The target is a PadR family transcriptional regulator from Actinomycetes.

Target sequence: MRERTFLILLALTPQARDGSGITRAVRELSGGAVSLRAATLYGELDRLTGCELIEVDREEAWRGRMRRYYRLDYHGAIELDRQSALRRRAAAMGGGAGAAMGGGLGAGGGSLWRILLRGLSH

Starting binder, a nanobody numbered sequentially along its chain: QVQLQESGGGLVQTGGSLRLSCKASGRTSDVGTIAWSRQAPGKQREFVASITVLIGVTYYSGSVKGRFTVSRDNAKETVYLQMNDLKPEDSAVYYCAAYRYGADVLRPDAAGYWGRGTQVTVSS

The predicted pose of the binder on its target:
Amino acid sequence: MRERTFLILLALTPQARDGSGITRAVRELSGGAVSLRAATLYGELDRLTGCELIEVDREEAWRGRMRRYYRLDYHGAIELDRQSALRRRAAAMGGGAGAAMGGGLGAGGGSLWRILLRGLSH
Amino acid sequence: QVQLQESGGGLVQTGGSLRLSCKASGRTSDVGTIAWSRQAPGKQREFVASITVLIGVTYYSGSVKGRFTVSRDNAKETVYLQMNDLKPEDSAVYYCAAYRYGADVLRPDAAGYWGRGTQVTVSS
């Protein structure tokens, strides 16, 4: 999964958002490193909707335009959790040789649950 | 092996509230989601609510949405179900279940582990 895709899913965890809201949340989550252009954003939103990782939450008429709000589908939430676990494992392995892999899993009392939850940046 | 222990069940009047707890222990590293299900006498076990372990995204059945809230305390390895505005139809044995990453939590047969259950009885 690409970093921008991961950040889009993560941006939808607290609430449904429209396209501009997603762009702002992704920028904030990445510390300014990821700015999504409209064409890239809506291409990803269409793909993620087709994959059933997100869904249209609602559509509103606003100042003569349709605003589409997206929310995380439960399949998307499960995939996001899996991707978060993979990224934490990879980061723990990157902190040292193979012996550090056990140490990274054991940090915070031995439960991967506790370790993975503390490592999420949002 | 994952062990799940429910608590907090009891007798409550219609309109009342209860909070259930599900304490998880053992090898919890593969647990992706904790879900609550319930089974009333003569009925099949039904999905109530779920929460993903890492991110904390919640899902609710239509029958409980707006009345029930699932939450987690990861330091205690505990998931809660706050049940408000209880109705006699909510009377059941409530179970927590552990699902591994990628499992379909809407299917009870996809759960890896079940708790023993806690009885909730809502009187009129």

All structures and binding outcomes here are computed predictions, not measurements.

Design 1 applies Ile34Trp+Val53Ile+Ile55Lys+Tyr59Phe to the starting binder, our first reference. Ile34 in CDR1 has no lasting target contact. In CDR2, the backbones of Val53 and Ile55 hydrogen-bond to target Asp81, Ile55 also lies against target Thr13, Leu80 and Leu120, and Tyr59 rests on target Tyr74. In this model, the swaps appear to leave the binder worse at binding, with no reliable placement on the target. A charged lysine in a largely nonpolar patch is one possible cause among several.

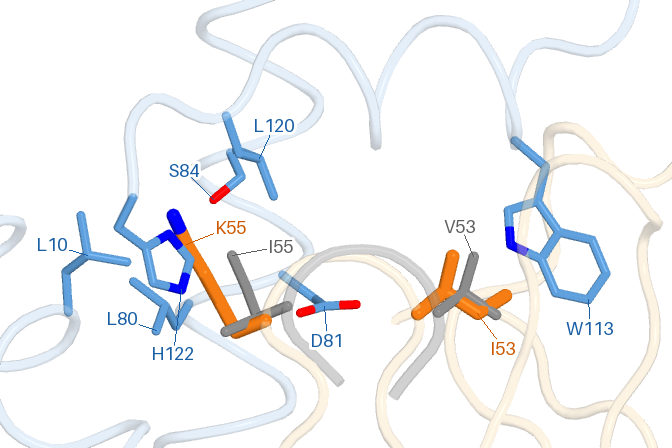
Ile55Lys and Val53Ile overlaid on the reference pose near target Leu80, Asp81 and Leu120, with old side chains gray, new ones orange and target residues blue. Here and below, any dashes link polar atoms that lie close in one sampled model; some don't hold up in repeat predictions, and the text doesn't count them.

Design 2 is Ser29Tyr+Tyr59Asn. Ser29 in CDR1 makes no consistent contact, while Tyr59 leans on target Tyr74. Predicted binding deteriorates versus the reference, and the complex becomes uncertain. Asparagine offers much less surface to the target's ring, which may matter, though the swap at 29 could also contribute.

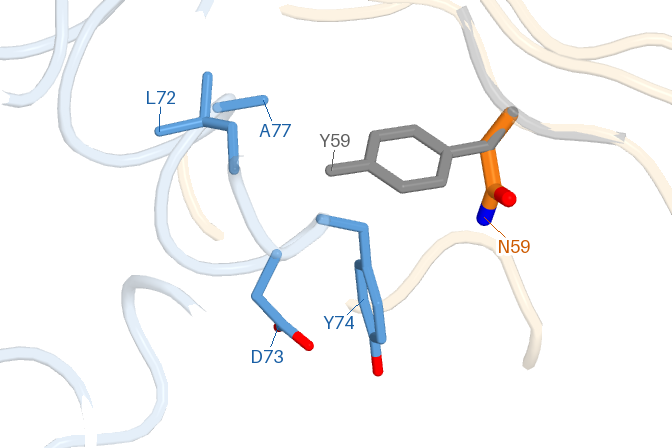
Tyr59Asn overlaid on the reference pose beside target Tyr74 and Ala77.

Design 3 is Val53Ile alone, at a residue that reaches target Asp81 through its backbone. Put simply, the binder is predicted to stick less tightly, and it finds no dependable pose. Isoleucine keeps the same backbone, so the contacts do not explain this; the extra methylene may crowd the loop.

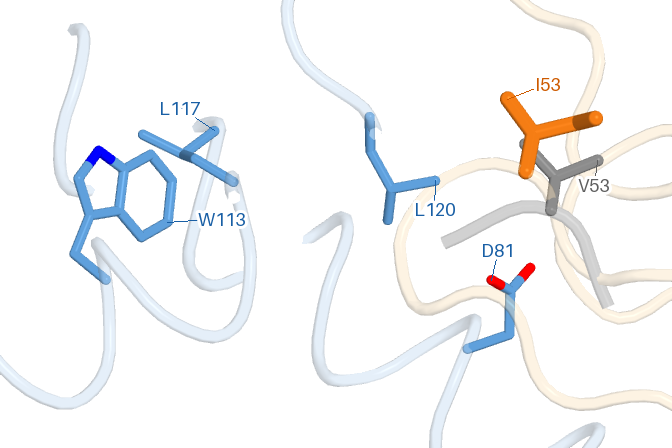
Val53Ile with target Asp81, Trp113, Leu117 and Leu120.

Design 4 is Ile55Val+Tyr59Arg. Ile55 sits among target Thr13, Leu80, Asp81 and Leu120, and Tyr59 meets target Tyr74. Introduced into the reference, the pair produces a predicted loss in binding. No trustworthy pose remains to show whether the shorter side chain or the replacement of a ring by a flexible cation is responsible.

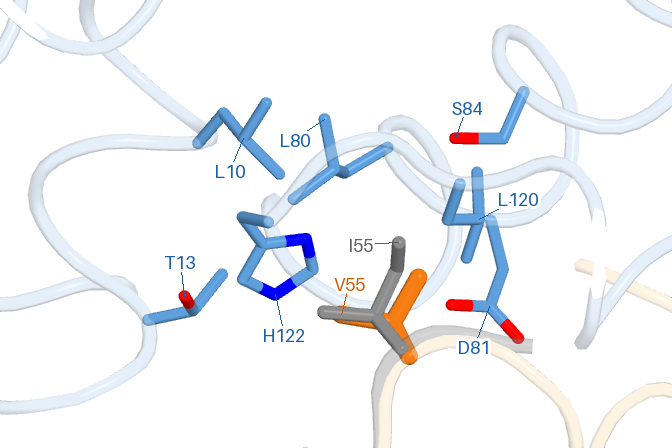
Ile55Val overlaid on the reference pose near target Thr13, Leu80 and Leu120.

Design 5 is Thr52Val. This CDR2 threonine lies against target Ala77 and Asp81 and hydrogen-bonds to the latter. In the modelled complex, the swap is an affinity-reducing change, and the binder's position becomes unclear. Valine has nearly the same shape but no hydroxyl, so in this background the loss of a polar partner for Asp81 may be the cost.

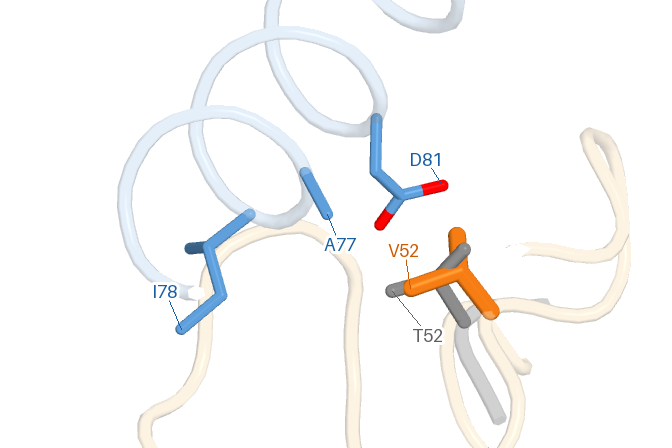
Thr52Val with target Ala77, Ile78 and Asp81.

Design 6 is Thr33Ser, at a CDR1 residue that only grazes target Ile78. In this model, it appears to leave the binder no better or worse at binding, and it is not kept. Ser33 has no lasting contact. The binder's Thr52 loses its hydrogen bond to target Asp81, and Ile55 leaves target Leu120, so that hydrogen bond alone may not account for design 5.

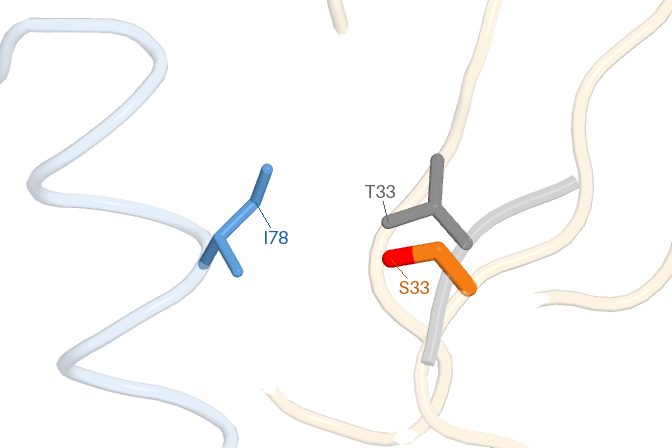
Thr33Ser beside target Ile78.

Design 7 is Val53Pro+Ile55Asp+Tyr59Phe+Asp104Trp. Val53 and Ile55 make backbone hydrogen bonds to target Asp81, while Tyr59 and the CDR3 residue Asp104 engage target Tyr74, by packing and a hydrogen bond respectively. Computed binding falls below the reference, with no credible pose. Proline cannot donate a backbone hydrogen bond, and Asp55 would bring like charge toward target Asp81, but neither effect is isolated.

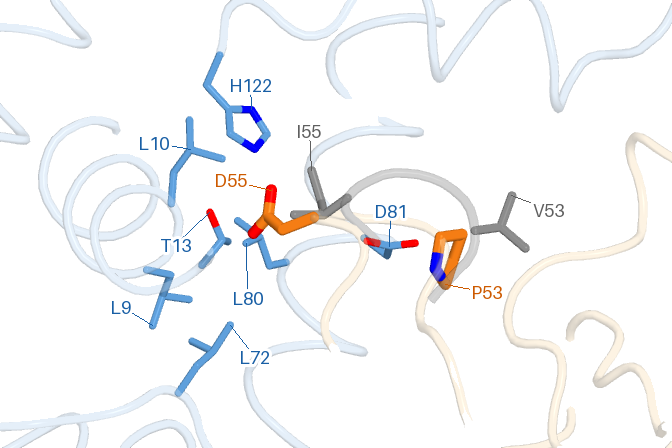
Ile55Asp and Val53Pro overlaid on the reference pose near target Thr13, Leu80 and Asp81.

Design 8 is Thr52Val+Tyr101His. Thr52 contacts target Ala77 and hydrogen-bonds to Asp81, and Tyr101 in CDR3 lies across target Asp81 and Arg82. The pair is predicted to make the binder stick far more tightly, and this becomes the reference.

The binder shifts position. His101 hydrogen-bonds to target Asp81 and touches Ala85, while Val52 keeps the packing against target Ala77 and Asp81. The backbones of binder residues 53 and 54 release target Asp81, Ile55 gains target Ala77, and Asp104 settles against target Tyr74. Since Thr52Val alone does worse, histidine makes the difference on that background, probably by taking over as the polar partner of Asp81. Whether the valine helps is unknown, because His101 is not tried with Thr52.

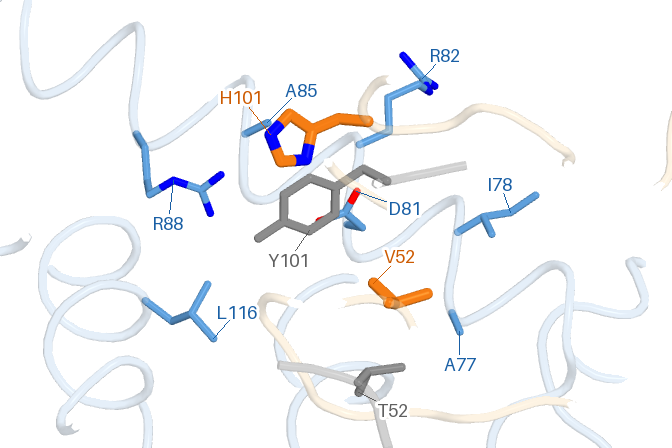
Tyr101His and Thr52Val with target Ala77, Asp81, Arg82 and Ala85.

Design 9 is Gly32Leu+Tyr59Lys. Gly32 in CDR1 brushes target Asp81, and Tyr59 rests on target Tyr74. Introduced into the reference, these swaps produce a modelled loss in binding. Leu32 presses on Asp81 and Lys59 still reaches Tyr74, but the binder moves. Its Thr33 and Ser50 gain contact with target Tyr74, while Val52, Leu54 and Ile55 lose target Asp81, Leu116 and Ala77 respectively. Added bulk at 32 or the missing ring at 59 could be unseating CDR2.

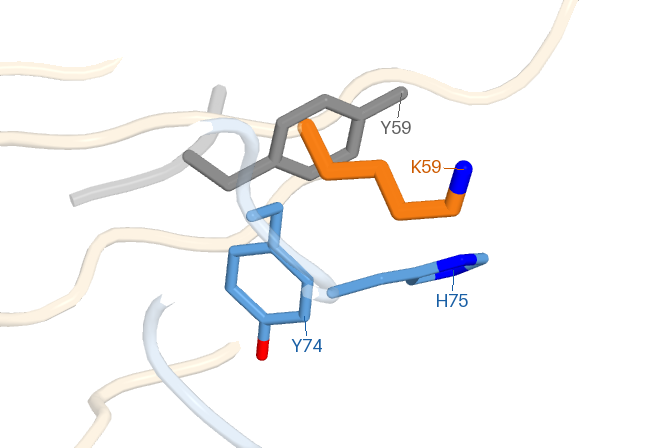
Tyr59Lys with target Tyr74 and His75.

Design 10 is Ile55Thr+Val105Ala. Ile55 touches target Thr13, Ala77 and Leu80, and Val105 in CDR3 hydrogen-bonds to target Tyr74 through its backbone. The pair is predicted to be affinity-neutral and is set aside. Thr55 retains only Thr13, Ala105 keeps the backbone bond, and the binder's Asp104 stops packing on Tyr74. A backbone bond needs no particular side chain, which may explain the tolerance for alanine.

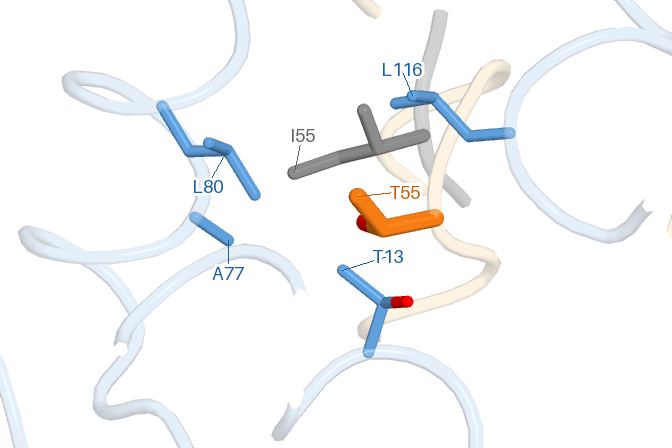
Ile55Thr with target Thr13, Ala77 and Leu80.

Design 11 is Ser50Asn+Leu54Ile+Val105Trp+Leu106Asp. In CDR2, Ser50 skims target Tyr74 and Leu54 rests on target Leu116. In CDR3, Val105 bonds to Tyr74 through its backbone and Leu106 lies against it. In this model, the set appears to weaken binding. The pose changes: Asn50 has no lasting contact, Ile54 meets target Ala85, Trp105 covers target Tyr74 and Ile78, and Asp106 touches and hydrogen-bonds to Tyr74. The binder's Asp104 loses Tyr74, and target Ala77 passes from Val57 to Tyr59. The new contacts seem not to repay the rearrangement.

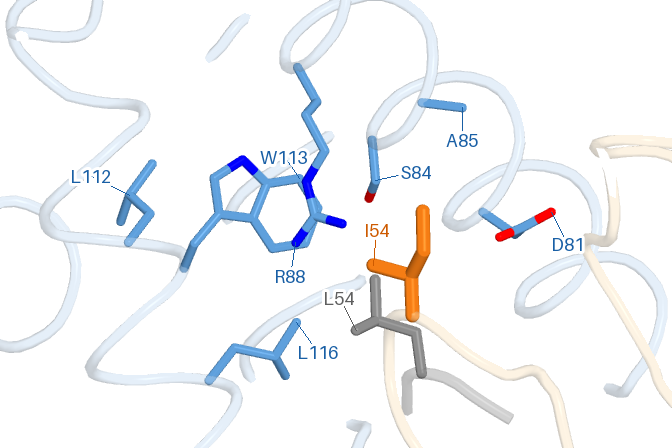
Leu54Ile with target Ala85, Leu112 and Leu116.

Design 12 is Ile55Trp, replacing the side chain that meets target Thr13, Ala77 and Leu80. Predicted binding holds steady, and the reference is unchanged. Trp55 spreads over target Leu10, Thr13, Leu80, Asp81 and Leu116. The binder's Ser50 and Val52 gain target Tyr74, and its framework Glu77 bonds to target Ser111, but Asp104 and Val105 lose their hydrogen bonds to Tyr74. Gains and losses may cancel. Together with design 10, this suggests that size at 55 matters little in this background.

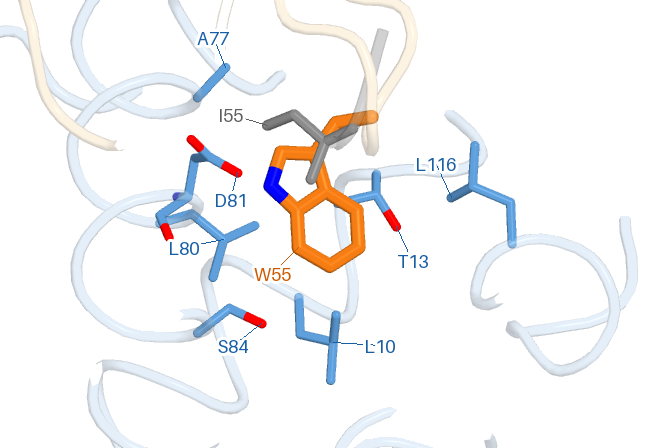
Ile55Trp with target Leu10, Thr13, Leu80 and Leu116.

Design 13 is Gly32Asp+His101Tyr. Gly32 sits at the edge of target Asp81, and His101 hydrogen-bonds to that residue and touches target Ala85. Put simply, the binder is expected to stick far less tightly, and no convincing pose emerges. Restoring tyrosine recreates the Val52 and Tyr101 pairing of design 5, and Asp32 may add repulsion from the target's carboxylate.

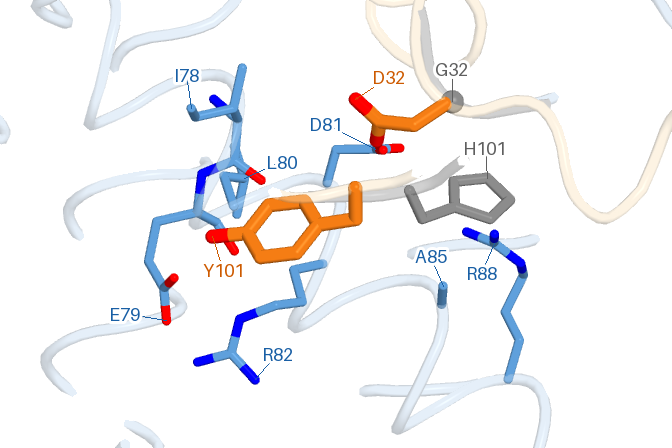
His101Tyr and Gly32Asp overlaid on the reference pose near target Asp81, Arg82 and Ala85.

Design 14 is Val53Lys+His101Arg+Asp104Ser+Leu106Asn. Val53 now has no lasting contact, His101 bonds to target Asp81, and Asp104 and Leu106 both engage target Tyr74. Introduced into the reference, the swaps produce a large predicted loss in binding and leave the pose unresolved. Arginine could pair with aspartate in principle, but it is much longer than histidine. The contacts with Tyr74 are altered at the same time, so no single swap can be blamed.

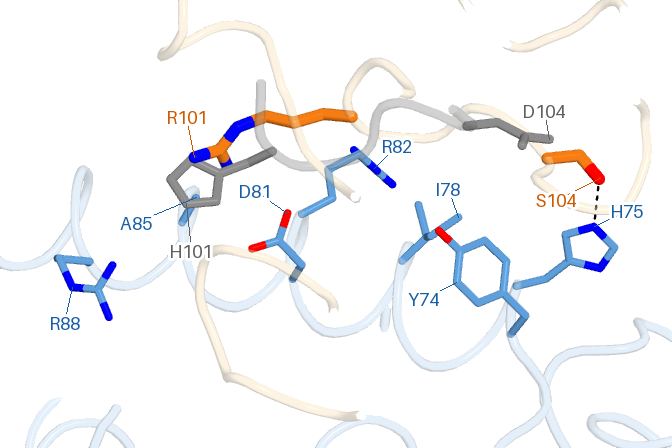
His101Arg and Asp104Ser with target Tyr74, Asp81 and Arg82.

Design 15 is Val57Phe, at a CDR2 residue that rests on target Ala77. In the modelled complex, this is a strongly affinity-enhancing change, and it becomes the reference. Phe57 keeps Ala77 and extends over target Leu72, Asp73 and Tyr74, with no contacts lost elsewhere. The ring probably covers surface that valine is too short to reach, where the target's small alanine leaves room beside a leucine and a tyrosine.

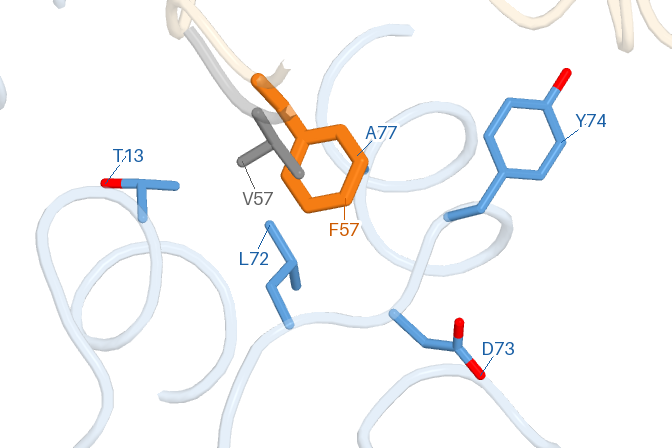
Val57Phe with target Leu72, Asp73, Tyr74 and Ala77.

Design 16 is Val31Ile+Thr33Ser+Ser50Gly+Val105Ala. Val31 in CDR1 has no lasting contact, Thr33 and Ser50 lightly touch target Ile78 and Tyr74 respectively, and Val105 makes its backbone bond to Tyr74. In this model, the set appears to leave the binder better at binding, and it is carried forward as the reference. Ile31 and Gly50 make no consistent contact, Ser33 still grazes Ile78, and Ala105 keeps the bond, while the binder's Asp104 stops packing on Tyr74. These contacts do not explain the gain. Smaller side chains may ease the fit, but none can be credited individually.

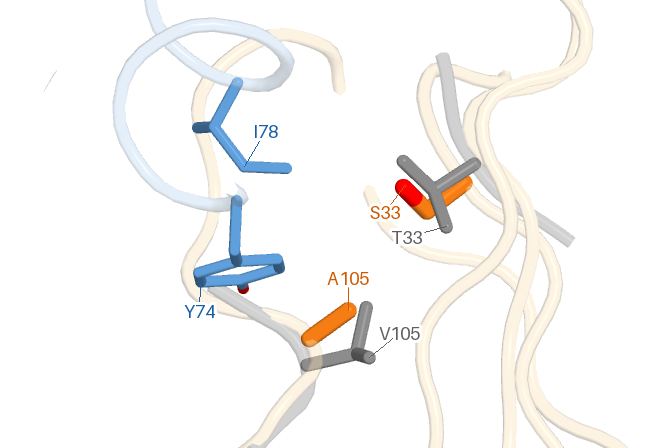
Val105Ala and Thr33Ser with target Tyr74 and Ile78.

Design 17 is Tyr59Ile, at the residue whose ring rests on target Tyr74. Computed binding deteriorates versus the reference. Ile59 still touches Tyr74, but the binder shifts. A flat ring probably seats better here than a branched chain, so hydrophobicity alone seems insufficient. The earlier phenylalanine variants carry other swaps and leave the role of the hydroxyl open.

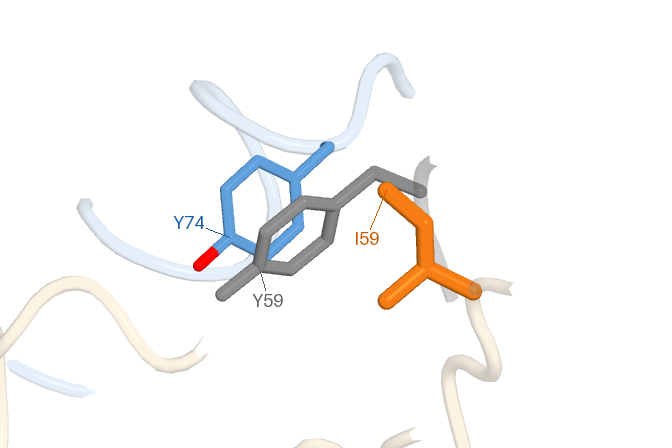
Tyr59Ile beside target Tyr74.

Design 18 is Gly32Leu+Gly102Pro+Ala105Leu+Leu106Phe. Gly32 brushes target Asp81, and Gly102 in CDR3 skims target Ile78, Asp81 and Arg82. Ala105 and Leu106 make backbone hydrogen bonds to target Tyr74, which Leu106 also lies against. The binder is predicted to stick far less tightly, with no reliable pose. Every swap adds bulk, and proline restricts the backbone, so crowding or a reshaped CDR3 is plausible.

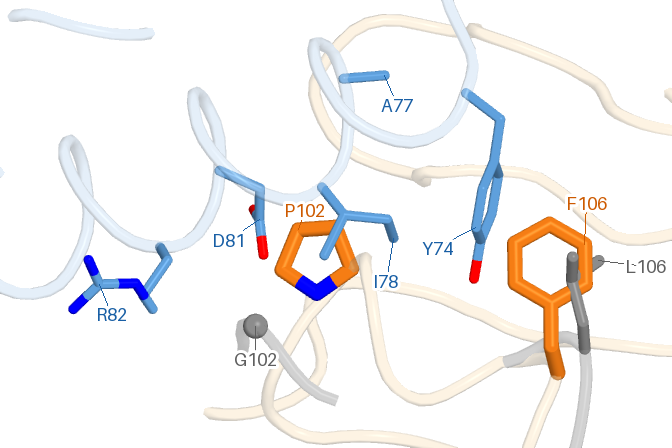
Gly102Pro and Leu106Phe overlaid on the reference pose near target Tyr74, Ile78 and Asp81.

The best overall is design 16, which carries Val31Ile+Thr33Ser+Ser50Gly+Thr52Val+Val57Phe+Tyr101His+Val105Ala. It is predicted to bind far better than the starting binder, and its interface is modelled with confidence.

Final sequence: QVQLQESGGGLVQTGGSLRLSCKASGRTSDIGSIAWSRQAPGKQREFVAGIVVLIGFTYYSGSVKGRFTVSRDNAKETVYLQMNDLKPEDSAVYYCAAYRHGADALRPDAAGYWGRGTQVTVSS

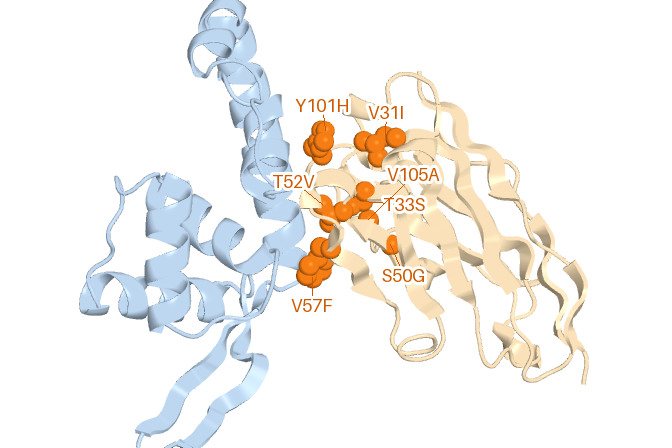
The whole final complex, with the target pale blue, the binder pale orange and side chains that differ from the start shown as orange spheres.

The predictions favor a binder that engages both Tyr74 and Asp81 on the target's helical surface. For Asp81, they favor a compact hydrogen-bonding partner, histidine at binder position 101, with Val52 packed alongside. Around Tyr74, they favor aromatic rings at binder positions 57 and 59, with Phe57 also covering target Leu72, Asp73 and Ala77. CDR3 completes this site through hydrogen bonds from Asp104 and the backbones of Ala105 and Leu106, so a small side chain suffices at 105. The binder's Leu54 and Ile55 supply nonpolar contact with target Ile115 and Leu116 and with Thr13, Ala77 and Leu80 respectively, although 55 tolerates both threonine and tryptophan.

The predictions argue against Val52 without His101, against replacing Tyr59 with isoleucine and, in the starting background, against enlarging Val53. Charge at 55, side chains at Gly32 and proline at 53 or 102 also appear only in designs predicted to be weaker, though always alongside other swaps. Added contact is favored when it preserves the existing hold on target Tyr74 and Asp81.